# Reading a minibinder interface on an MBL fold metallo-hydrolase

Target, an MBL fold metallo-hydrolase from Leptotrichiaceae: MEIIRFENYDYISNTYIIKSEDKIYVVDPGSKDMSRVIEYLKENKLDLTAILLTHGHFDHILGLPEILTYKNVDVYIYDTEKDFLFDEKLSVLLWAQTNQSYLNPCLENANIITLKEGDIVDKFEIIHTPGHTSGSICYYNSEDKILISGDTMFKNGYGRVDLPTGSSEDMWKSIGKILKLDKETVIYPGHGDDTTVSKEYSFYYAGY

Starting minibinder, 69 residues: QAAEKRRLLFLSVRRHYFKVLLKSDDEDLNDEAIRVFVSFDEYYNKNREGVLAELAEEYKKRLREIFSR

Predicted complex (target, then binder):
Amino acid sequence: MEIIRFENYDYISNTYIIKSEDKIYVVDPGSKDMSRVIEYLKENKLDLTAILLTHGHFDHILGLPEILTYKNVDVYIYDTEKDFLFDEKLSVLLWAQTNQSYLNPCLENANIITLKEGDIVDKFEIIHTPGHTSGSICYYNSEDKILISGDTMFKNGYGRVDLPTGSSEDMWKSIGKILKLDKETVIYPGHGDDTTVSKEYSFYYAGY
Amino acid sequence: QAAEKRRLLFLSVRRHYFKVLLKSDDEDLNDEAIRVFVSFDEYYNKNREGVLAELAEEYKKRLREIFSR
Repeated sequence: MEIIRFENYDYISNTYIIKSEDKIYVVDPGSKDMSRVIEYLKENKLDLTAILLTHGHFDHILGLPEILTYKNVDVYIYDTEKDFLFDEKLSVLLWAQTNQSYLNPCLENANIITLKEGDIVDKFEIIHTPGHTSGSICYYNSEDKILISGDTMFKNGYGRVDLPTGSSEDMWKSIGKILKLDKETVIYPGHGDDTTVSKEYSFYYAGY
Repeated sequence: QAAEKRRLLFLSVRRHYFKVLLKSDDEDLNDEAIRVFVSFDEYYNKNREGVLAELAEEYKKRLREIFSR
């Protein structure tokens, strides 16, 4: 499984392209300008299979109109996080100086597939990791030792818990879930550089 | 330097919480430990100026007690 990171210029979130054999995924299309992602798909003749969402904040979903116009593929999201796609107060779209009318046209024709804890998408097991939002998830490939963590865990940090549906209690439990994974697991976060479970384990357990 | 000392006190309490969580899968102990740590976390975030050292020691003592079970 190959992972290509695109750090978005507008809100500094990460969008990933995942190549899993002949299956191609876009994770968290978080910018109004997805041109680099779309050019990469075209230039490498990659046939987009689906969109994977870690959670429903604006800086992870703003690219949905552009990607779905390019190819109208299935959109995966945790079942209770689906509400964020249709509620600009939950997704905090105001911070992107836009509103729900920006997203609604592409969503009316989208095939949204909801996920639950333990579901499987390709080689990923879904781990429910609430805290940043109540429906935040990680995509975990235990075979290739890959975790797509969204805004639950960053390198030496974790997502804020003070926005709608956030919970500090849930976050500390969810961080614990991640730290119990295979220590060689590479973590690809929603912001910033990749890390490993081993490195984050040292950060939280040893206090460095 | 006062801000850094305050941060280091928080991290020391957080480290004690994670020691409990990572030792065992006992849900009752982990639930107790999280309630202790969340209580400290809420105090820490609301009390930007207070003297935190004595409180941090009290919370670490509670977490060490849970860890010892």

The site was mostly helical. Target residues W172, I175, L179, Y201, Y204 and Y205 offered aromatic and aliphatic surface, while S168, E169, K173 and K180 supplied polar and charged groups. The binder met them with helix 1, helix 2 and the loop between. Every residue numbered above 69 below is the target's, and the rest are the binder's.

However plausible they look, all structures and binding effects here are computed predictions, not measurements.

## 1. K19->D and D41->E

The binder bearing K19->D and D41->E was predicted to engage the target more tightly than the start, and became the baseline. On helix 1, D19 kept lysine's contact with target Y205 and added a hydrogen bond to it. On helix 2, E41 retained the hydrogen bond to S168 and also bonded to W172, probably thanks to its extra methylene. Binder R14 gained a hydrogen bond to the Y204 backbone, and F18 met Y205. Neither edit can be credited alone.

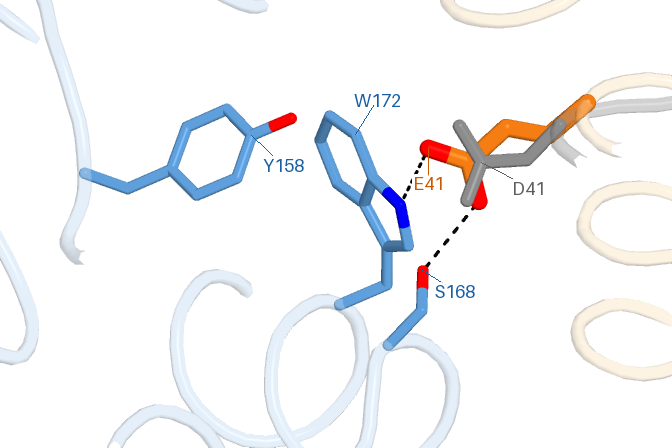
D41->E near target Y158, S168 and W172, with the old side chain gray, the new one orange and target residues blue. Dashes in these pictures mark polar contacts in a single prediction; the discussion ignores those that don't recur across predictions.

## 2. D31->Y and V38->K

In silico, affinity with D31->Y and V38->K fell far below the baseline. On helix 2, D31 had formed a salt bridge with target K173, and V38 had rested against E169. The variant could not be placed reliably. Removing an acid and adding a lysine near K173 may have spoiled the charge match.

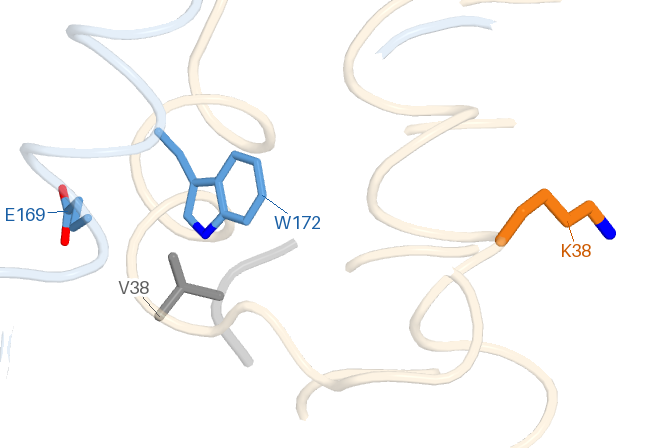
V38->K overlaid on the baseline pose, with target E169 and W172.

## 3. R15->F and L22->F

Modelling put the variant with R15->F and L22->F far below the baseline, with no dependable binding mode. On helix 1, R15 had hydrogen-bonded to the backbone of target Y205 and A206, while L22 nestled against K180, Y201 and Y205. A phenyl ring cannot make arginine's bonds and may have been too bulky for leucine's space.

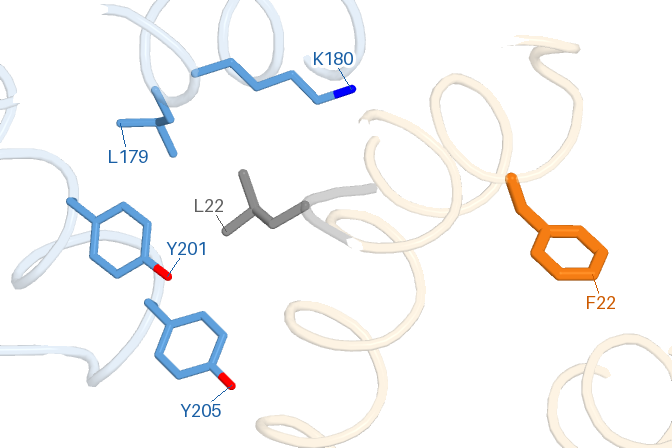
L22->F overlaid on the baseline pose, with target L179, K180, Y201 and Y205.

## 4. F18->R

With F18->R, predicted binding deteriorated sharply versus the baseline. F18 had projected from helix 1 into the cluster of target W172, I175, L179, Y204 and Y205. No trustworthy complex emerged, but the likely problem was the cost of burying a charge in that largely nonpolar patch.

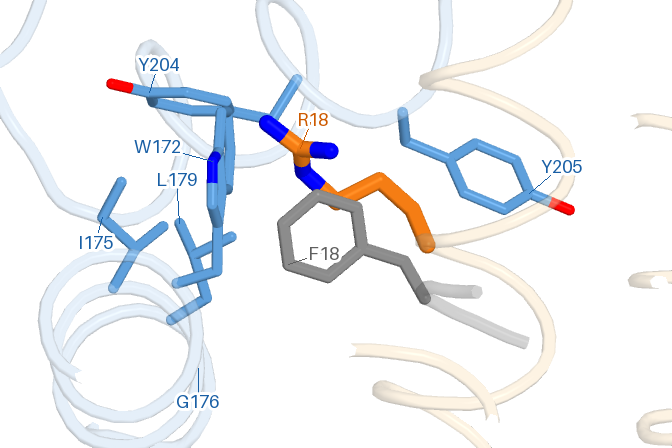
F18->R among target W172, I175, L179, Y204 and Y205.

## 5. R14->I

The computed effect of R14->I was strongly unfavorable relative to the baseline. This helix 1 arginine had lain against target W172 and Y204 while hydrogen-bonding to the backbone of F203 and Y204. Isoleucine has neither that reach nor side-chain donors, which may explain why the variant found no convincing fit.

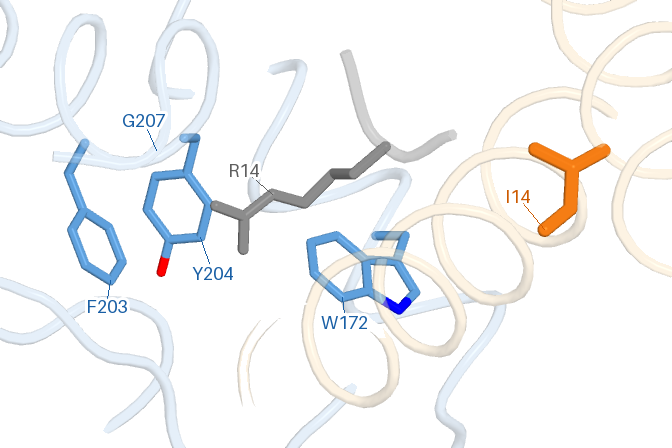
R14->I overlaid on the baseline pose, with target W172, F203 and Y204.

## 6. R14->L

The edit R14->L brought a large predicted decline from the baseline and left the binder's placement uncertain. Leucine suits a helix better than beta-branched isoleucine does, so the shared result pointed toward the loss of arginine's length and hydrogen bonds.

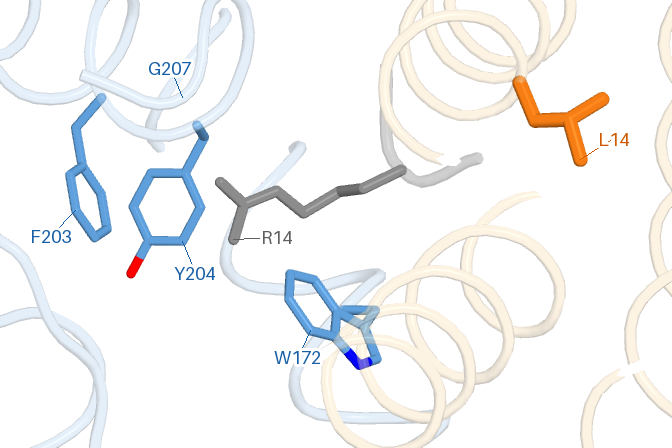
R14->L overlaid on the baseline pose, with target W172, F203 and Y204.

## 7. D19->F

The binder bearing D19->F was expected to engage the target less tightly than the baseline. D19 had both touched and hydrogen-bonded to target Y205. The new geometry was unresolved, but any ring stacking apparently did not make up for losing a polar side chain.

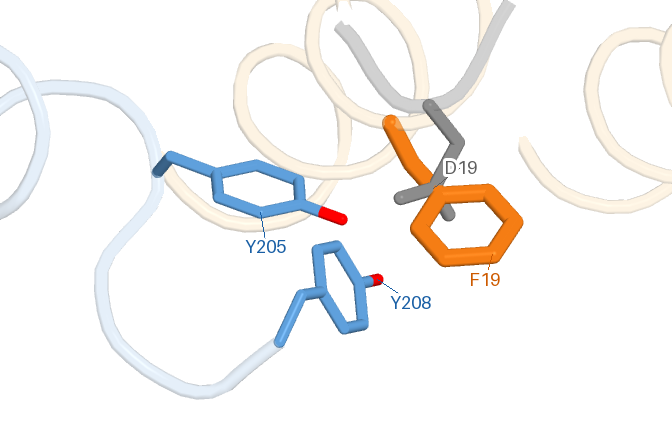
D19->F beside target Y205 and Y208.

## 8. D25->I

In silico, the D25->I variant's affinity dropped steeply relative to the baseline. From the loop, D25 had formed a salt bridge with target K180. Isoleucine cannot pair with a lysine's charge, and the lack of a well-defined complex suggested that this bridge helped anchor the binder.

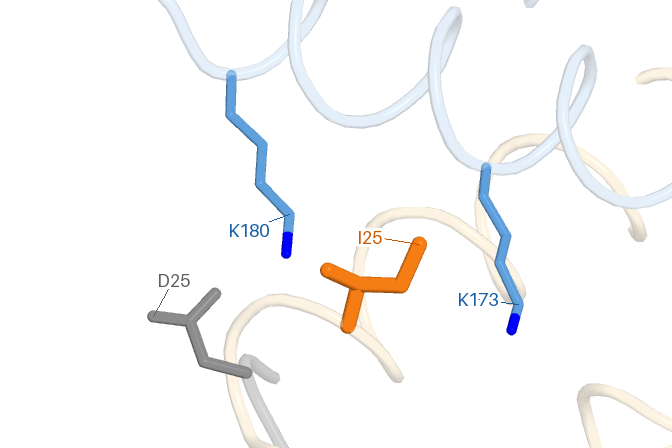
D25->I overlaid on the baseline pose, with target K173 and K180.

## 9. I34->A

Modelling placed I34->A above the baseline, and the edit was carried forward. On helix 2, isoleucine had contacted target E169, W172 and K173, whereas alanine reached only K173. Binder Y17 gained a hydrogen bond to the K173 backbone and V38 met S168, although L21 lost touch with G176. A smaller, helix-friendly residue may have let its neighbors settle more comfortably.

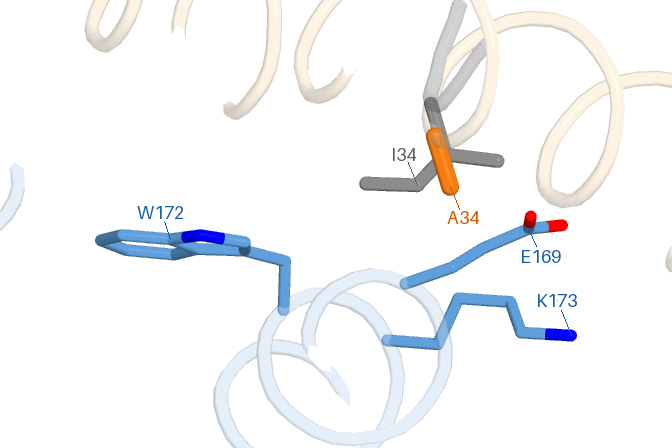
I34->A with target E169, W172 and K173.

## 10. F18->Y and L22->E

With F18->Y and L22->E, predicted binding deteriorated greatly versus the baseline, and no reliable arrangement was found. F18 had occupied the target's nonpolar cluster, with L22 alongside against K180, Y201 and Y205. Burying either a hydroxyl or a carboxylate there could have been costly, even with K180 nearby.

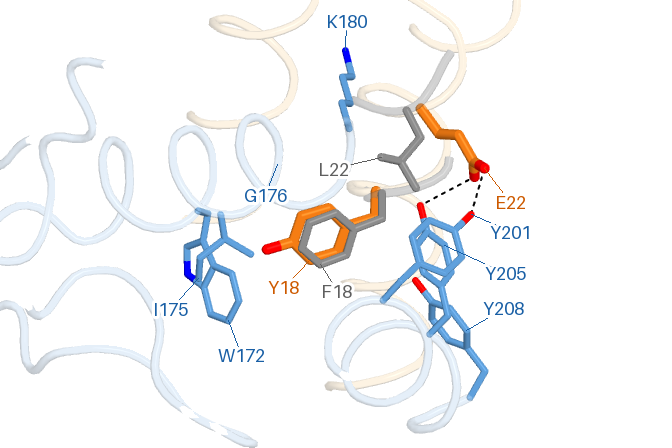
F18->Y and L22->E with target W172, I175, K180, Y201 and Y205.

## 11. R6->N

The computed effect of R6->N was favorable, so it joined the baseline. Neither residue at this helix 1 position made a lasting contact with the target, and the contacts did not explain the gain.

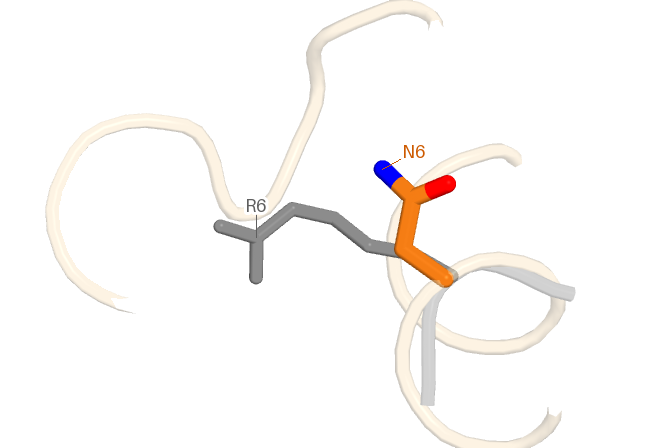
R6->N, with no target residue close enough to draw.

## 12. R15->I

The edit R15->I led to a large predicted decline from the baseline, without a credible bound structure. R15 had leaned on target Y205 and hydrogen-bonded to its backbone. Consistent with variant 3, hydrophobic bulk seemed a poor substitute for a long, flexible, polar side chain.

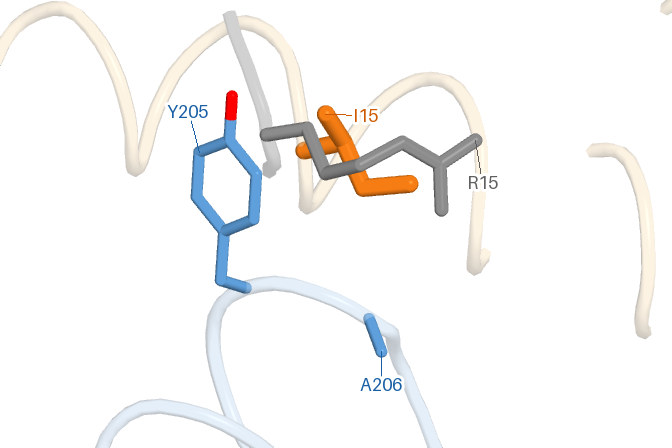
R15->I beside target Y205 and A206.

## 13. L21->A

The binder bearing L21->A was predicted to engage the target more tightly than the baseline, and replaced it. This helix 1 position gave up its contact with target G176 but kept its hydrogen bond to K180, made through the binder's backbone. Binder K23 gained a hydrogen bond to Y205, while L11 lost contact with G207 and L22 with K180. Trimming the leucine may have let the helix sit better.

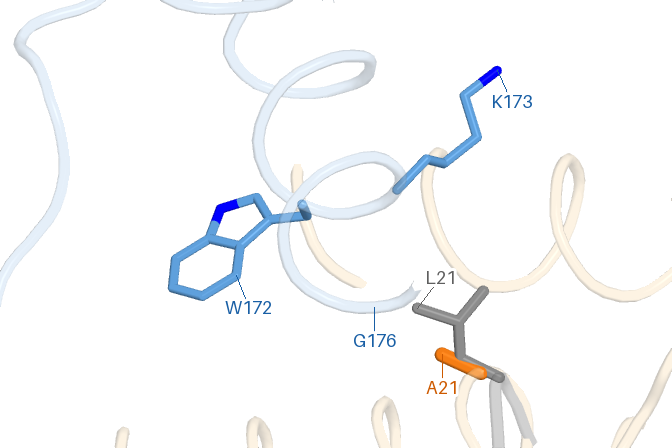
L21->A with target W172, K173 and G176.

## 14. Y17->M and D25->Q

In silico, affinity with Y17->M and D25->Q declined sharply from the baseline. On helix 1, M17 still lay against target W172 but lacked tyrosine's hydrogen bond to its backbone. Q25 lost the K180 salt bridge and found no steady partner. Binder L22 also parted from G176, and K23 lost its bond to Y205. A new salt bridge from binder R35 to E169 evidently did not compensate.

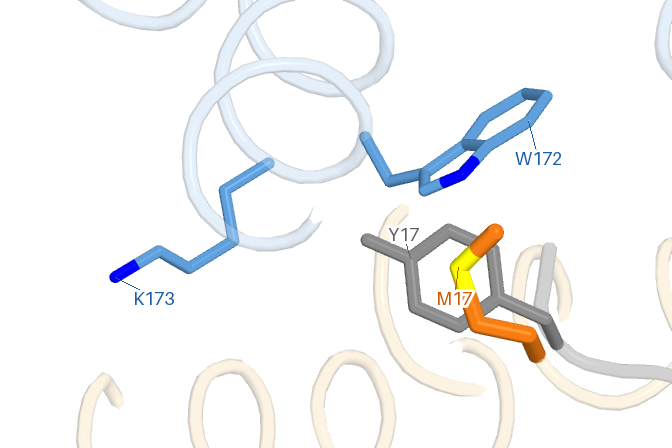
Y17->M beside target W172 and K173.

## 15. D31->K and R35->G

Modelling ranked the variant with D31->K and R35->G below the baseline. Reversing the charge at 31 removed the salt bridge to target K173, leaving a lysine that only grazed E169 and K173. Position 35 brushed E169 both before and after, and binder R15 regained a hydrogen bond to the Y205 backbone. The lost bridge, glycine's tendency to loosen helices, or both could have been responsible.

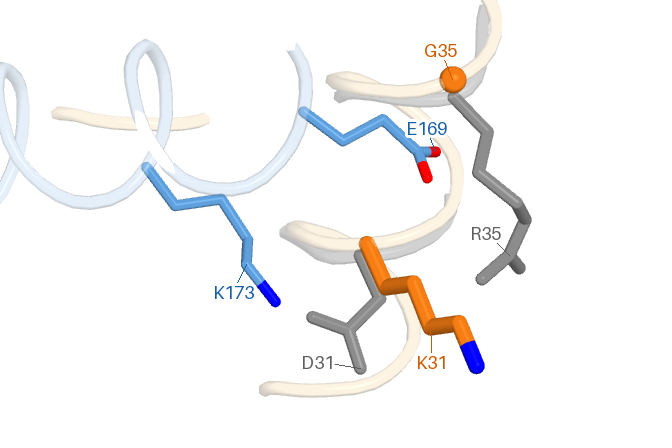
D31->K and R35->G with target E169 and K173.

## 16. R14->V and L22->A

With R14->V and L22->A, predicted binding fell far short of the baseline, and the binder had no clear docking position. Valine could not reproduce R14's hydrogen bonds to the target backbone, and alanine probably underfilled L22's place against G176, L179, Y201 and Y205. Given variants 5 and 6, losing R14 alone might have been enough.

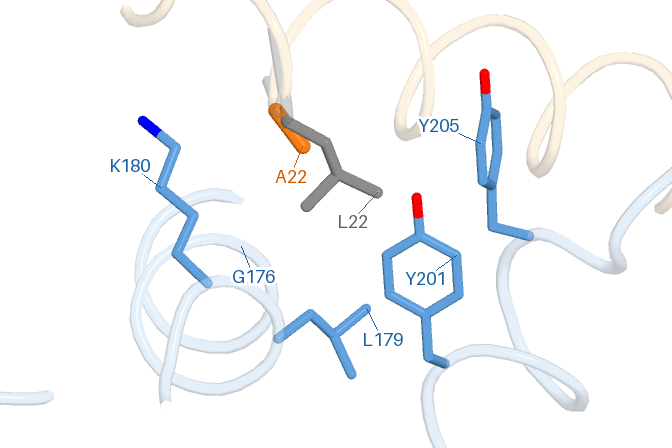
L22->A overlaid on the baseline pose, with target G176, L179, Y201 and Y205.

## The resulting design and what the target wants

The best design was variant 13, carrying R6->N, K19->D, L21->A, I34->A and D41->E. Its predicted binding was far better than the start's, and its interface was modelled with confidence.

Final sequence: QAAEKNRLLFLSVRRHYFDVALKSDDEDLNDEAARVFVSFEEYYNKNREGVLAELAEEYKKRLREIFSR

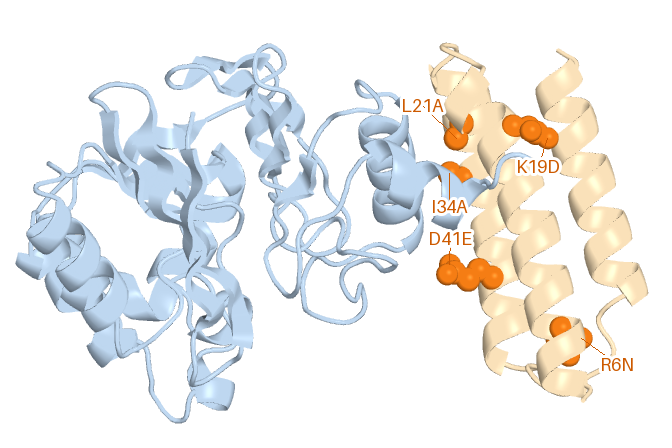
The whole final complex, with the target pale blue, the binder pale orange and side chains that differ from the start as orange spheres.

The predictions favored a nonpolar center on helix 1, with phenylalanine at 18 against target W172, I175, L179, Y204 and Y205. Leucine at 22 and tyrosine at 17 flanked it, although neither was edited alone. Arginine was preferred at 14, where it combined aromatic contact with hydrogen bonds to the target backbone, and at 15, where it ended up against Y205 and Y208.

Around that center, the favored design used acids: D25 and D31 paired with target K180 and K173, D19 hydrogen-bonded to Y205, and E41 to S168 and W172. At 21 and 34, alanine outranked the larger starting residues despite touching less of the target.

The predictions argued against a charge at 18 and against hydrophobic replacements at 14, 15, 19 or 25. Less directly, from paired edits, they also discouraged resizing or charging L22 and removing the acid at 31.